# Designing a minibinder for acetyltransferase YpeA

The target is acetyltransferase YpeA from Bacillales: MLIREIKPEDTESFDLLMKQVETEADFMLMEPGERKGSPEQQRKWLERVDKENNSTVLVAEQGGQLVGYLAVIGGDTRRTKHSAYLVIGILKEYTGRGIGTNLFQRLEEWAITHNILRLELTVVIQNEAGVSLYKKMGYEIEGIKRNSLLINDTLFDQYFMSKLL

The starting binder is: SEELAEVIAELKKLFAEQGTDSPAMKKLAKVVEEVEKLAAEGGTDAETDAKYEKLWDELQKLQNDVKKVSREALLLVLKLQRAINNR

Co-folded model of the target and the binder:
Amino acid sequence: MLIREIKPEDTESFDLLMKQVETEADFMLMEPGERKGSPEQQRKWLERVDKENNSTVLVAEQGGQLVGYLAVIGGDTRRTKHSAYLVIGILKEYTGRGIGTNLFQRLEEWAITHNILRLELTVVIQNEAGVSLYKKMGYEIEGIKRNSLLINDTLFDQYFMSKLL
Amino acid sequence: SEELAEVIAELKKLFAEQGTDSPAMKKLAKVVEEVEKLAAEGGTDAETDAKYEKLWDELQKLQNDVKKVSREALLLVLKLQRAINNR
């Protein structure tokens, strides 16, 4: 298992990875097939992320295959550049193998060296595995984002969670 | 492993530079000593893995107190936890 920052040549594999994670997950923002962007749009997004010192994407690779990711989206104003929002996705076949822990460990090392003082995320309250992972990594609940997702005609609440560095 | 030994050496250097008088740094120094002792014993059985996991969890619980004293120490705690996992 290799954890590394994403490279430009990963663009197509990363797009496929995100789409597959969206197909497998019950509580992701995007429904299966909703993500429409072209490989060129994906490459431009990764280029913008790479230009910003407070943003990156970490990928988990096994046997040449991308199996998980952790996107780090830093604030885009002077007053918010110290803070980053996180999105994690892991292929279902590869869950329960410590990949989430490894991704968060490498992210936090990266964050400290890039002057990030706050990491934040949202997670559907019913996503017990996600909530458990984030608590284990030292993330704390700051509040509830009510009615934030409508999934199959059911409204769900999300936790706002954060870790201070 | 070589990674584990390197991180332990960096932590010992940090302790010499910053001191270990604070409660957080005293606890960290004790855990580092236990990791070093366990690494020197060289076991690979389930009992050894359980001891490493316990030490990893202790490091996790220390992160908040350590960061209040030194962000440099926090970085090395994260590196030590990763080195334990990669042993």

Every structure and effect described here is a prediction, and none rests on a binding measurement.

## Helices 3 and 4 of the binder

Binder L74 packs against the target's I112 and L165. Does L74R weaken or strengthen binding? The prediction is a large weakening, with no reliable bound structure. A charged side chain is probably unwelcome between these hydrophobic neighbors.

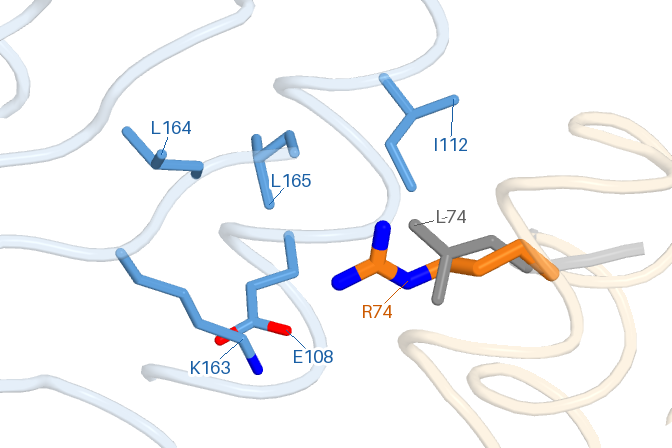
L74R near target I112 and L165, with the old side chain gray, the new one orange and target residues blue. Here and below, any dashes link polar atoms that lie close in one sampled model; the text goes by what most predictions agree on, which may be fewer bonds.

Binder W56 rests on target K136, while Q60 lies against M137 and hydrogen-bonds to the backbone of both target residues. Is W56F/Q60F at least as good as the parent sequence? No, its predicted binding falls short. F56 only grazes target Q105, and F60 packs on M137 and G138. Phenylalanine cannot replace glutamine's hydrogen bonds, though either mutation could be responsible.

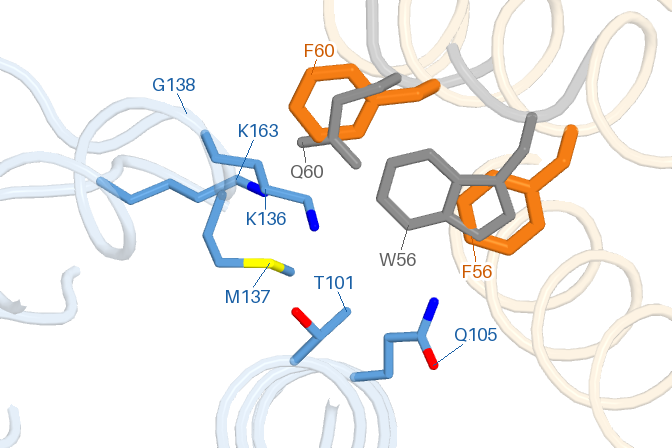
W56F/Q60F near target Q105, K136, M137 and G138.

Binder R71 hydrogen-bonds to the backbone of target I116 and L165. R82 forms a salt bridge with target E109 but also presses against the positive R106. Is R71E/R82E a gain-of-binding design? No, it is predicted to lose heavily, and no convincing complex emerges. Glutamate cannot donate R71's hydrogen bonds, which is one plausible cause.

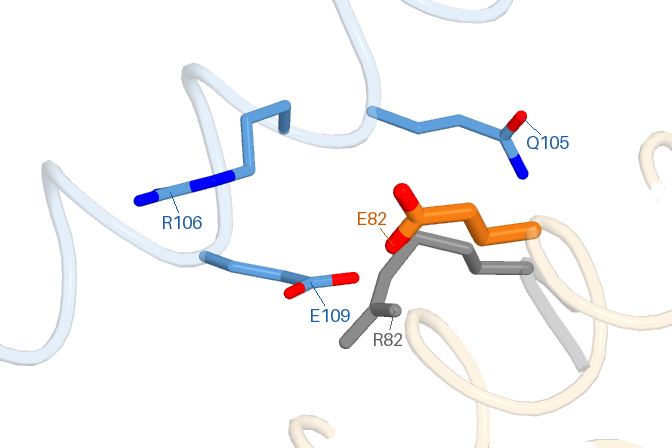
R82E beside target Q105, R106 and E109.

Does L74M/R82E raise binding by changing the leucine on target I112 and L165 and the arginine between R106 and E109? It lowers it in the model. M74 touches only I112. E82 bridges to R106 but now sits near the negative E109, so reversing the charge seems to trade one repulsion for another.

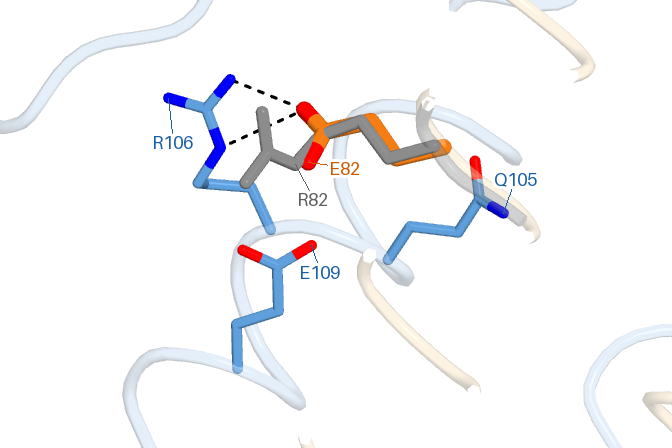
R82E with target Q105, R106 and E109.

Is L74I, a subtler change to the leucine on target I112 and L165, strengthening or weakening? Predicted binding is far weaker, with no dependable placement on the target. Isoleucine is just as hydrophobic but branches closer to the backbone, suggesting that shape matters here too.

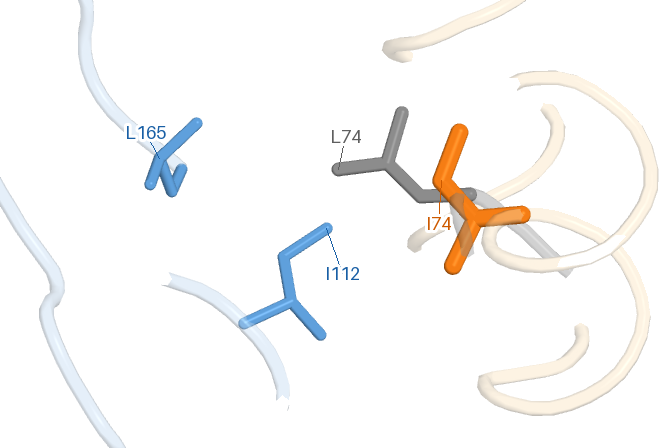
L74I next to target I112 and L165.

R82Y removes the charge from the binder residue lying between target R106 and E109. Does it meet the parent sequence's standard? Yes, it is predicted to surpass it, and R82Y is carried forward. The tyrosine packs on target I3, N102, Q105 and R106, probably offering a broad surface without repelling either charge. Binder E3 also gains a salt bridge to R106, and N86 a hydrogen bond to N102.

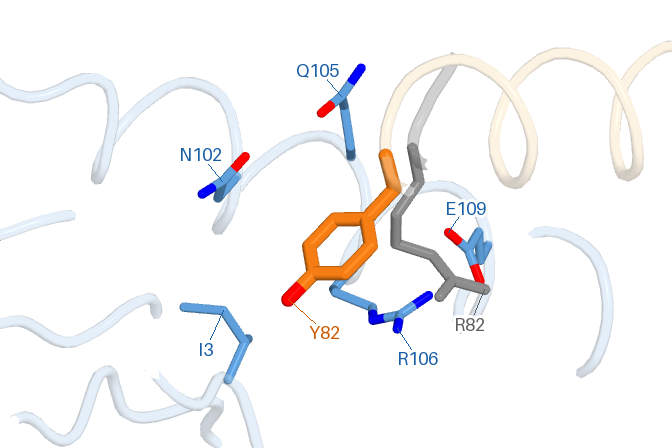
R82Y among target I3, N102, Q105, R106 and E109.

## The middle of helix 4 and a site on helix 3

Binder L78 sits against target E108 and E109. Should L78Y count as a gain? No, the model has it losing binding. Tyrosine keeps both contacts and adds I112, so the contacts alone don't explain the loss. The ring may be too bulky.

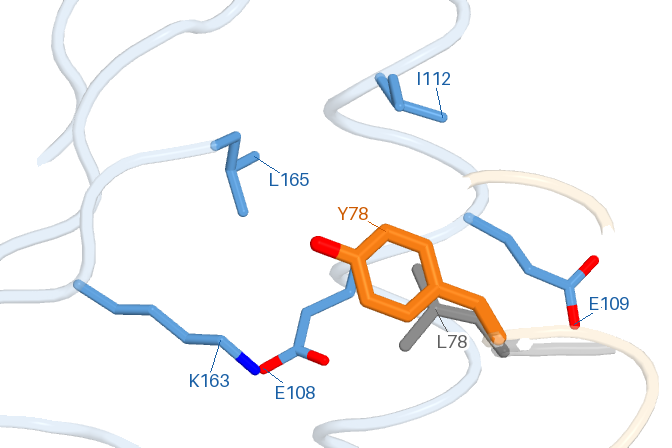
L78Y facing target E108, E109 and I112.

Binder E53, on helix 3, makes no consistent contact with the target. Does E53Q raise binding? No, predicted binding drops. Q53 makes no lasting contact either, so any effect of removing the charge is presumably indirect.

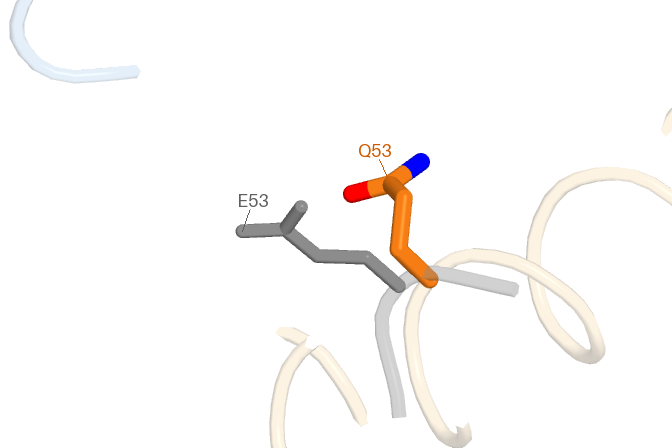
E53Q, with no target residue close enough to draw.

Binder Q81 only brushes target Q105. Does Q81S weaken or strengthen binding? Neither: the prediction holds about steady, and the parent sequence stays. Serine brushes Q105 too. Binder W56 loses its packing on Q105 and Q60 its hold on M137, apparently at little cost.

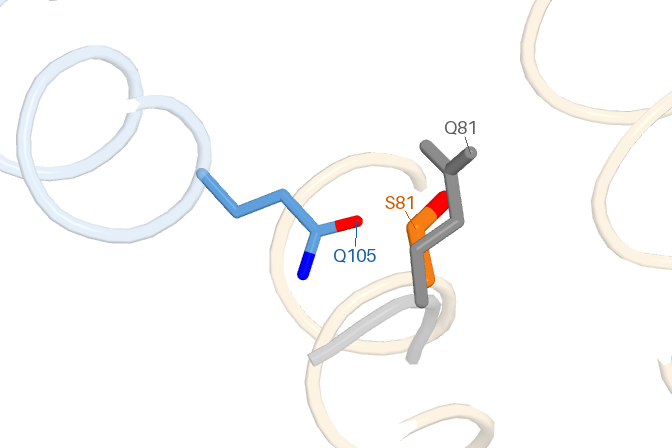
Q81S beside target Q105.

L78V/Q81S pairs that serine with a change to the leucine on target E108 and E109. Can it match the parent sequence? It does better in the prediction, and both mutations join R82Y in the new parent sequence. V78 packs on Q105 as well as both glutamates. Binder W56 gains a hydrogen bond to Q105, and L74 regains a contact with L165 that had slipped with R82Y. Since Q81S alone is neutral, the compact valine probably lets the helix settle better, though it is never tried alone.

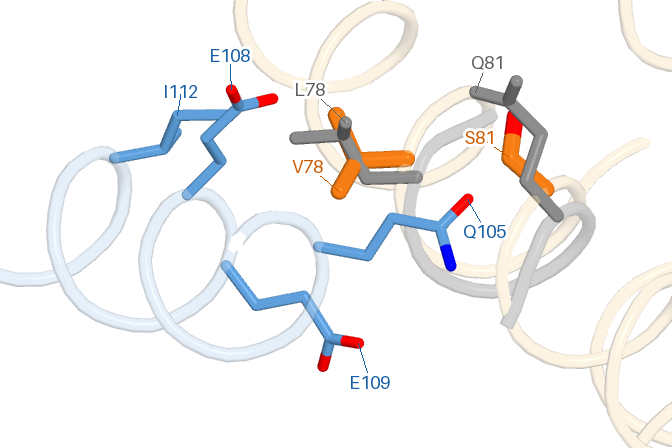
L78V/Q81S near target Q105, E108, E109 and I112.

## The ends of helix 4 and their neighbors

Binder Y82 packs on target N102, Q105 and R106, and N86 hydrogen-bonds to N102. Does Y82L/N86Y gain binding? No, the computed loss is large. L82 touches Q105, R106 and E109 but not N102, while Y86 packs on N102 without the hydrogen bond. New hydrogen bonds elsewhere apparently fail to compensate, and the two mutations' effects can't be separated.

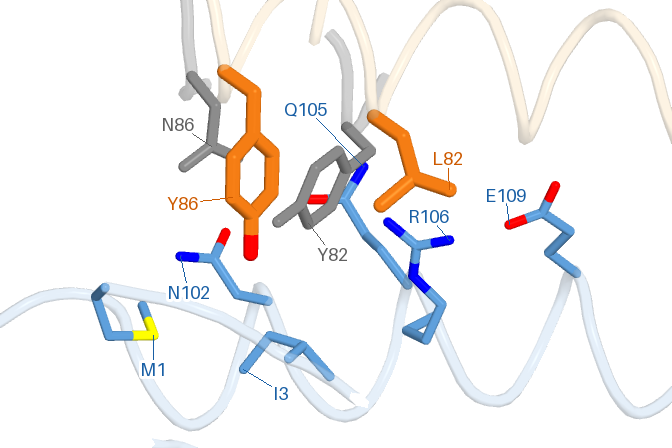
Y82L/N86Y near target N102, Q105, R106 and E109.

Binder R71 now packs on target I112 as well as bonding to the I116 and L165 backbone, and L74 lies on I112 and L165. Does R71E/L74Q raise binding? It sharply lowers predicted binding, leaving no trustworthy complex. Removing a hydrogen-bond donor and putting a polar group on a hydrophobic patch could each do harm.

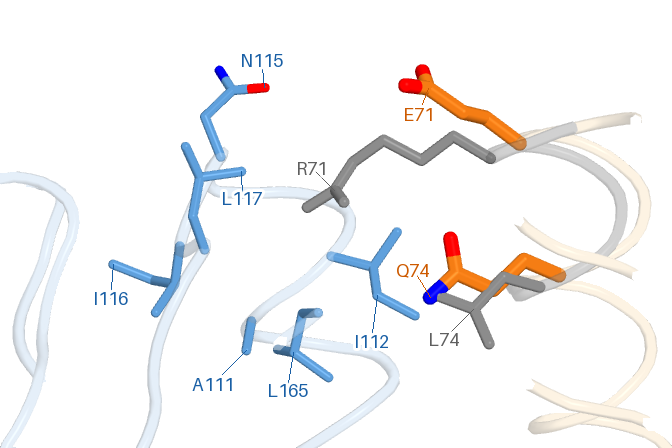
R71E/L74Q near target I112, I116 and L165.

Binder Q60 by now only skims target K136, while Y82 covers N102, Q105 and R106. Which way does Q60M/Y82M move binding? Toward weaker, the model says. M60 makes only glancing contacts, and M82 trades N102 for E109, as leucine does. This hints that the aromatic ring matters, although both designs that remove it carry a second mutation.

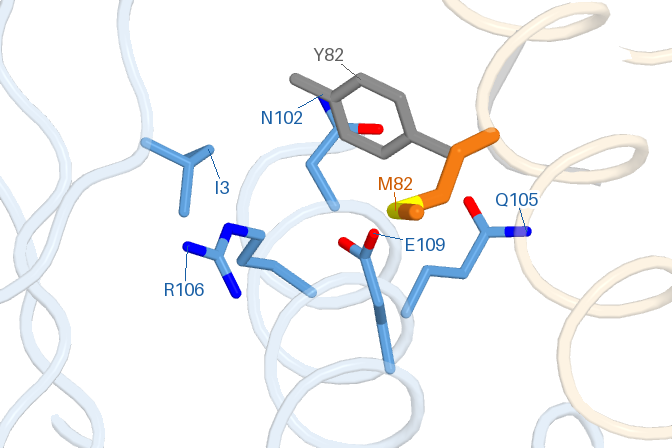
Y82M among target N102, Q105, R106 and E109.

## Helices 1 and 3

Binder E3 forms a salt bridge with target R106. Does E3D keep up with the parent sequence? Yes, it is predicted to roughly match it, though it is not carried forward. The shorter aspartate has no steady target contact, so the bridge appears dispensable.

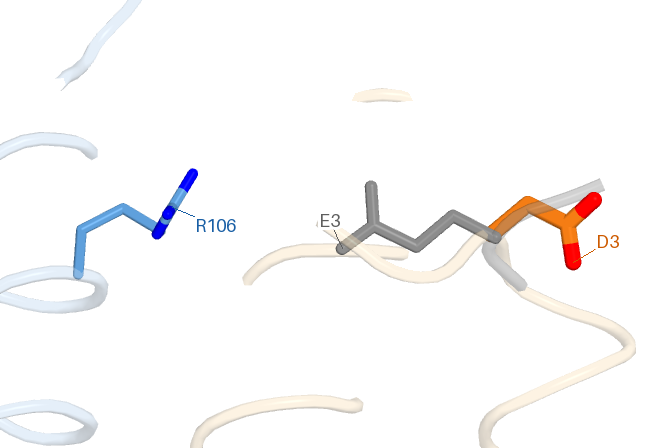
E3D and target R106.

Q60G strips the side chain from the binder residue that skims target K136. Is that a gain? No, a loss is predicted. G60 has no regular target contact, and W56 loses its hydrogen bond to target Q105. Glycine may loosen helix 3 and disturb its neighbors.

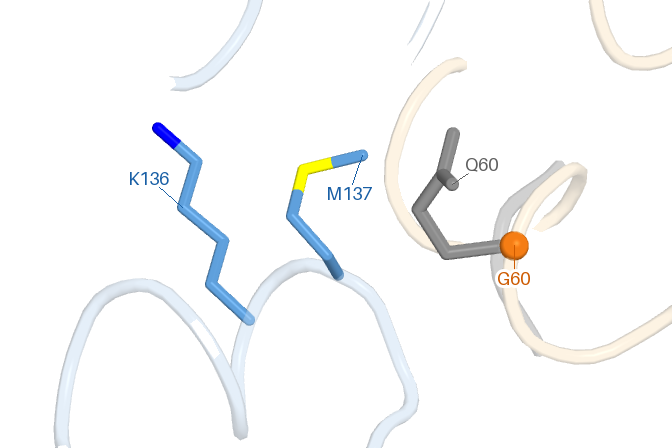
Q60G near target K136 and M137.

## The binder surface facing target E109 and I112

Binder L74 contacts target I112 and L165, and K79 packs on E109. Does L74I/K79V improve binding? No, predicted binding falls steeply, and no credible complex forms. L74I alone did the same in an earlier background, so this says little about K79V.

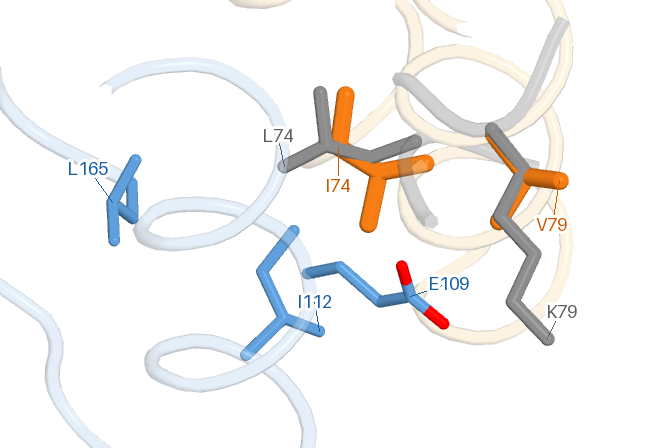
L74I/K79V near target E109, I112 and L165.

Binder L75 nestles against target E109, I112 and T113. Does L75P strengthen or weaken binding? It weakens it greatly in the model. Proline touches only I112, and binder R71 and L74 lose contacts too. Lacking a backbone amide hydrogen, proline probably distorts the helix.

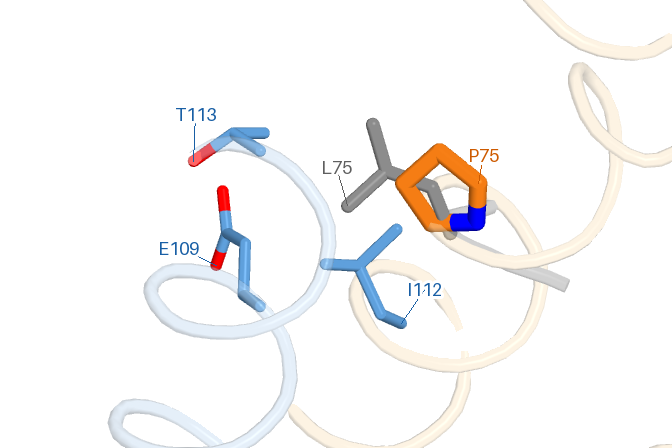
L75P beside target E109, I112 and T113.

L75M puts a helix-friendly side chain in place of that leucine on target E109, I112 and T113. Does it hold the parent sequence's level? No, the prediction falls far short. Methionine touches the same residues, so the contacts don't account for the drop. Leucine's branched shape may simply fit better.

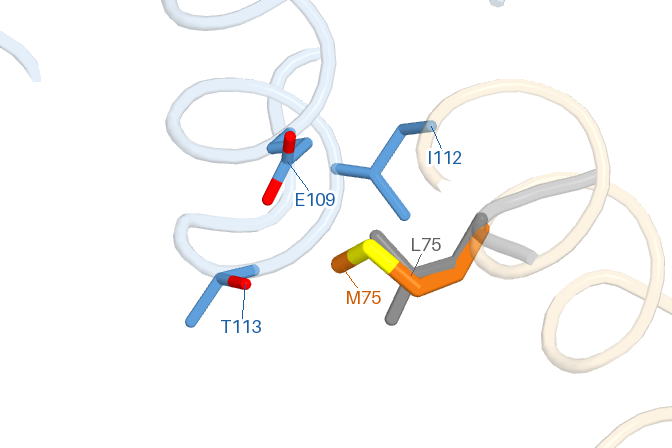
L75M beside target E109, I112 and T113.

## What the target wants

The best design is L78V/Q81S/R82Y, with a confidently modelled interface and far better predicted binding than the start.

Its sequence is: SEELAEVIAELKKLFAEQGTDSPAMKKLAKVVEEVEKLAAEGGTDAETDAKYEKLWDELQKLQNDVKKVSREALLLVVKLSYAINNR

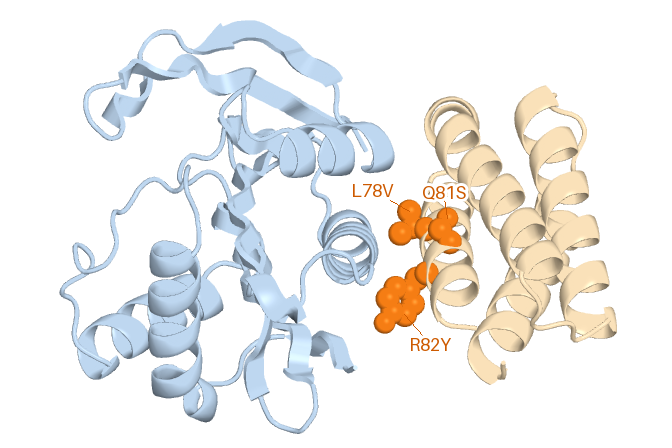
The final complex, with the target pale blue, the binder pale orange and side chains that differ from the start as orange spheres.

The predictions favor leucine at binder positions 74 and 75, covering target I112 and its neighbors L165, E109 and T113. Even conservative replacements fare badly. They also favor keeping R71, which bonds to the target backbone at I116 and L165, although it is only ever changed alongside another residue.

Farther along helix 4, the models prefer a compact valine at 78, against target Q105, E108 and E109, and an uncharged aromatic tyrosine at 82, over N102, Q105 and R106. Position 81 accepts serine or glutamine, and E3's salt bridge looks optional.

On helix 3, the favored design keeps W56 against target T101, Q105, K136 and M137, along with E53 and Q60 despite their minimal contact. Binder Q63, K67 and N86 supply hydrogen bonds to target K163, the L164 backbone and N102, respectively, but their individual worth is untested.

The predictions argue against charge or polarity at 74, a bulky ring at 78, either charge at 82, and proline or glycine at the helical sites tried. Above all they appear to reward fit, since a side chain can keep every contact, or add more, and still make the design worse.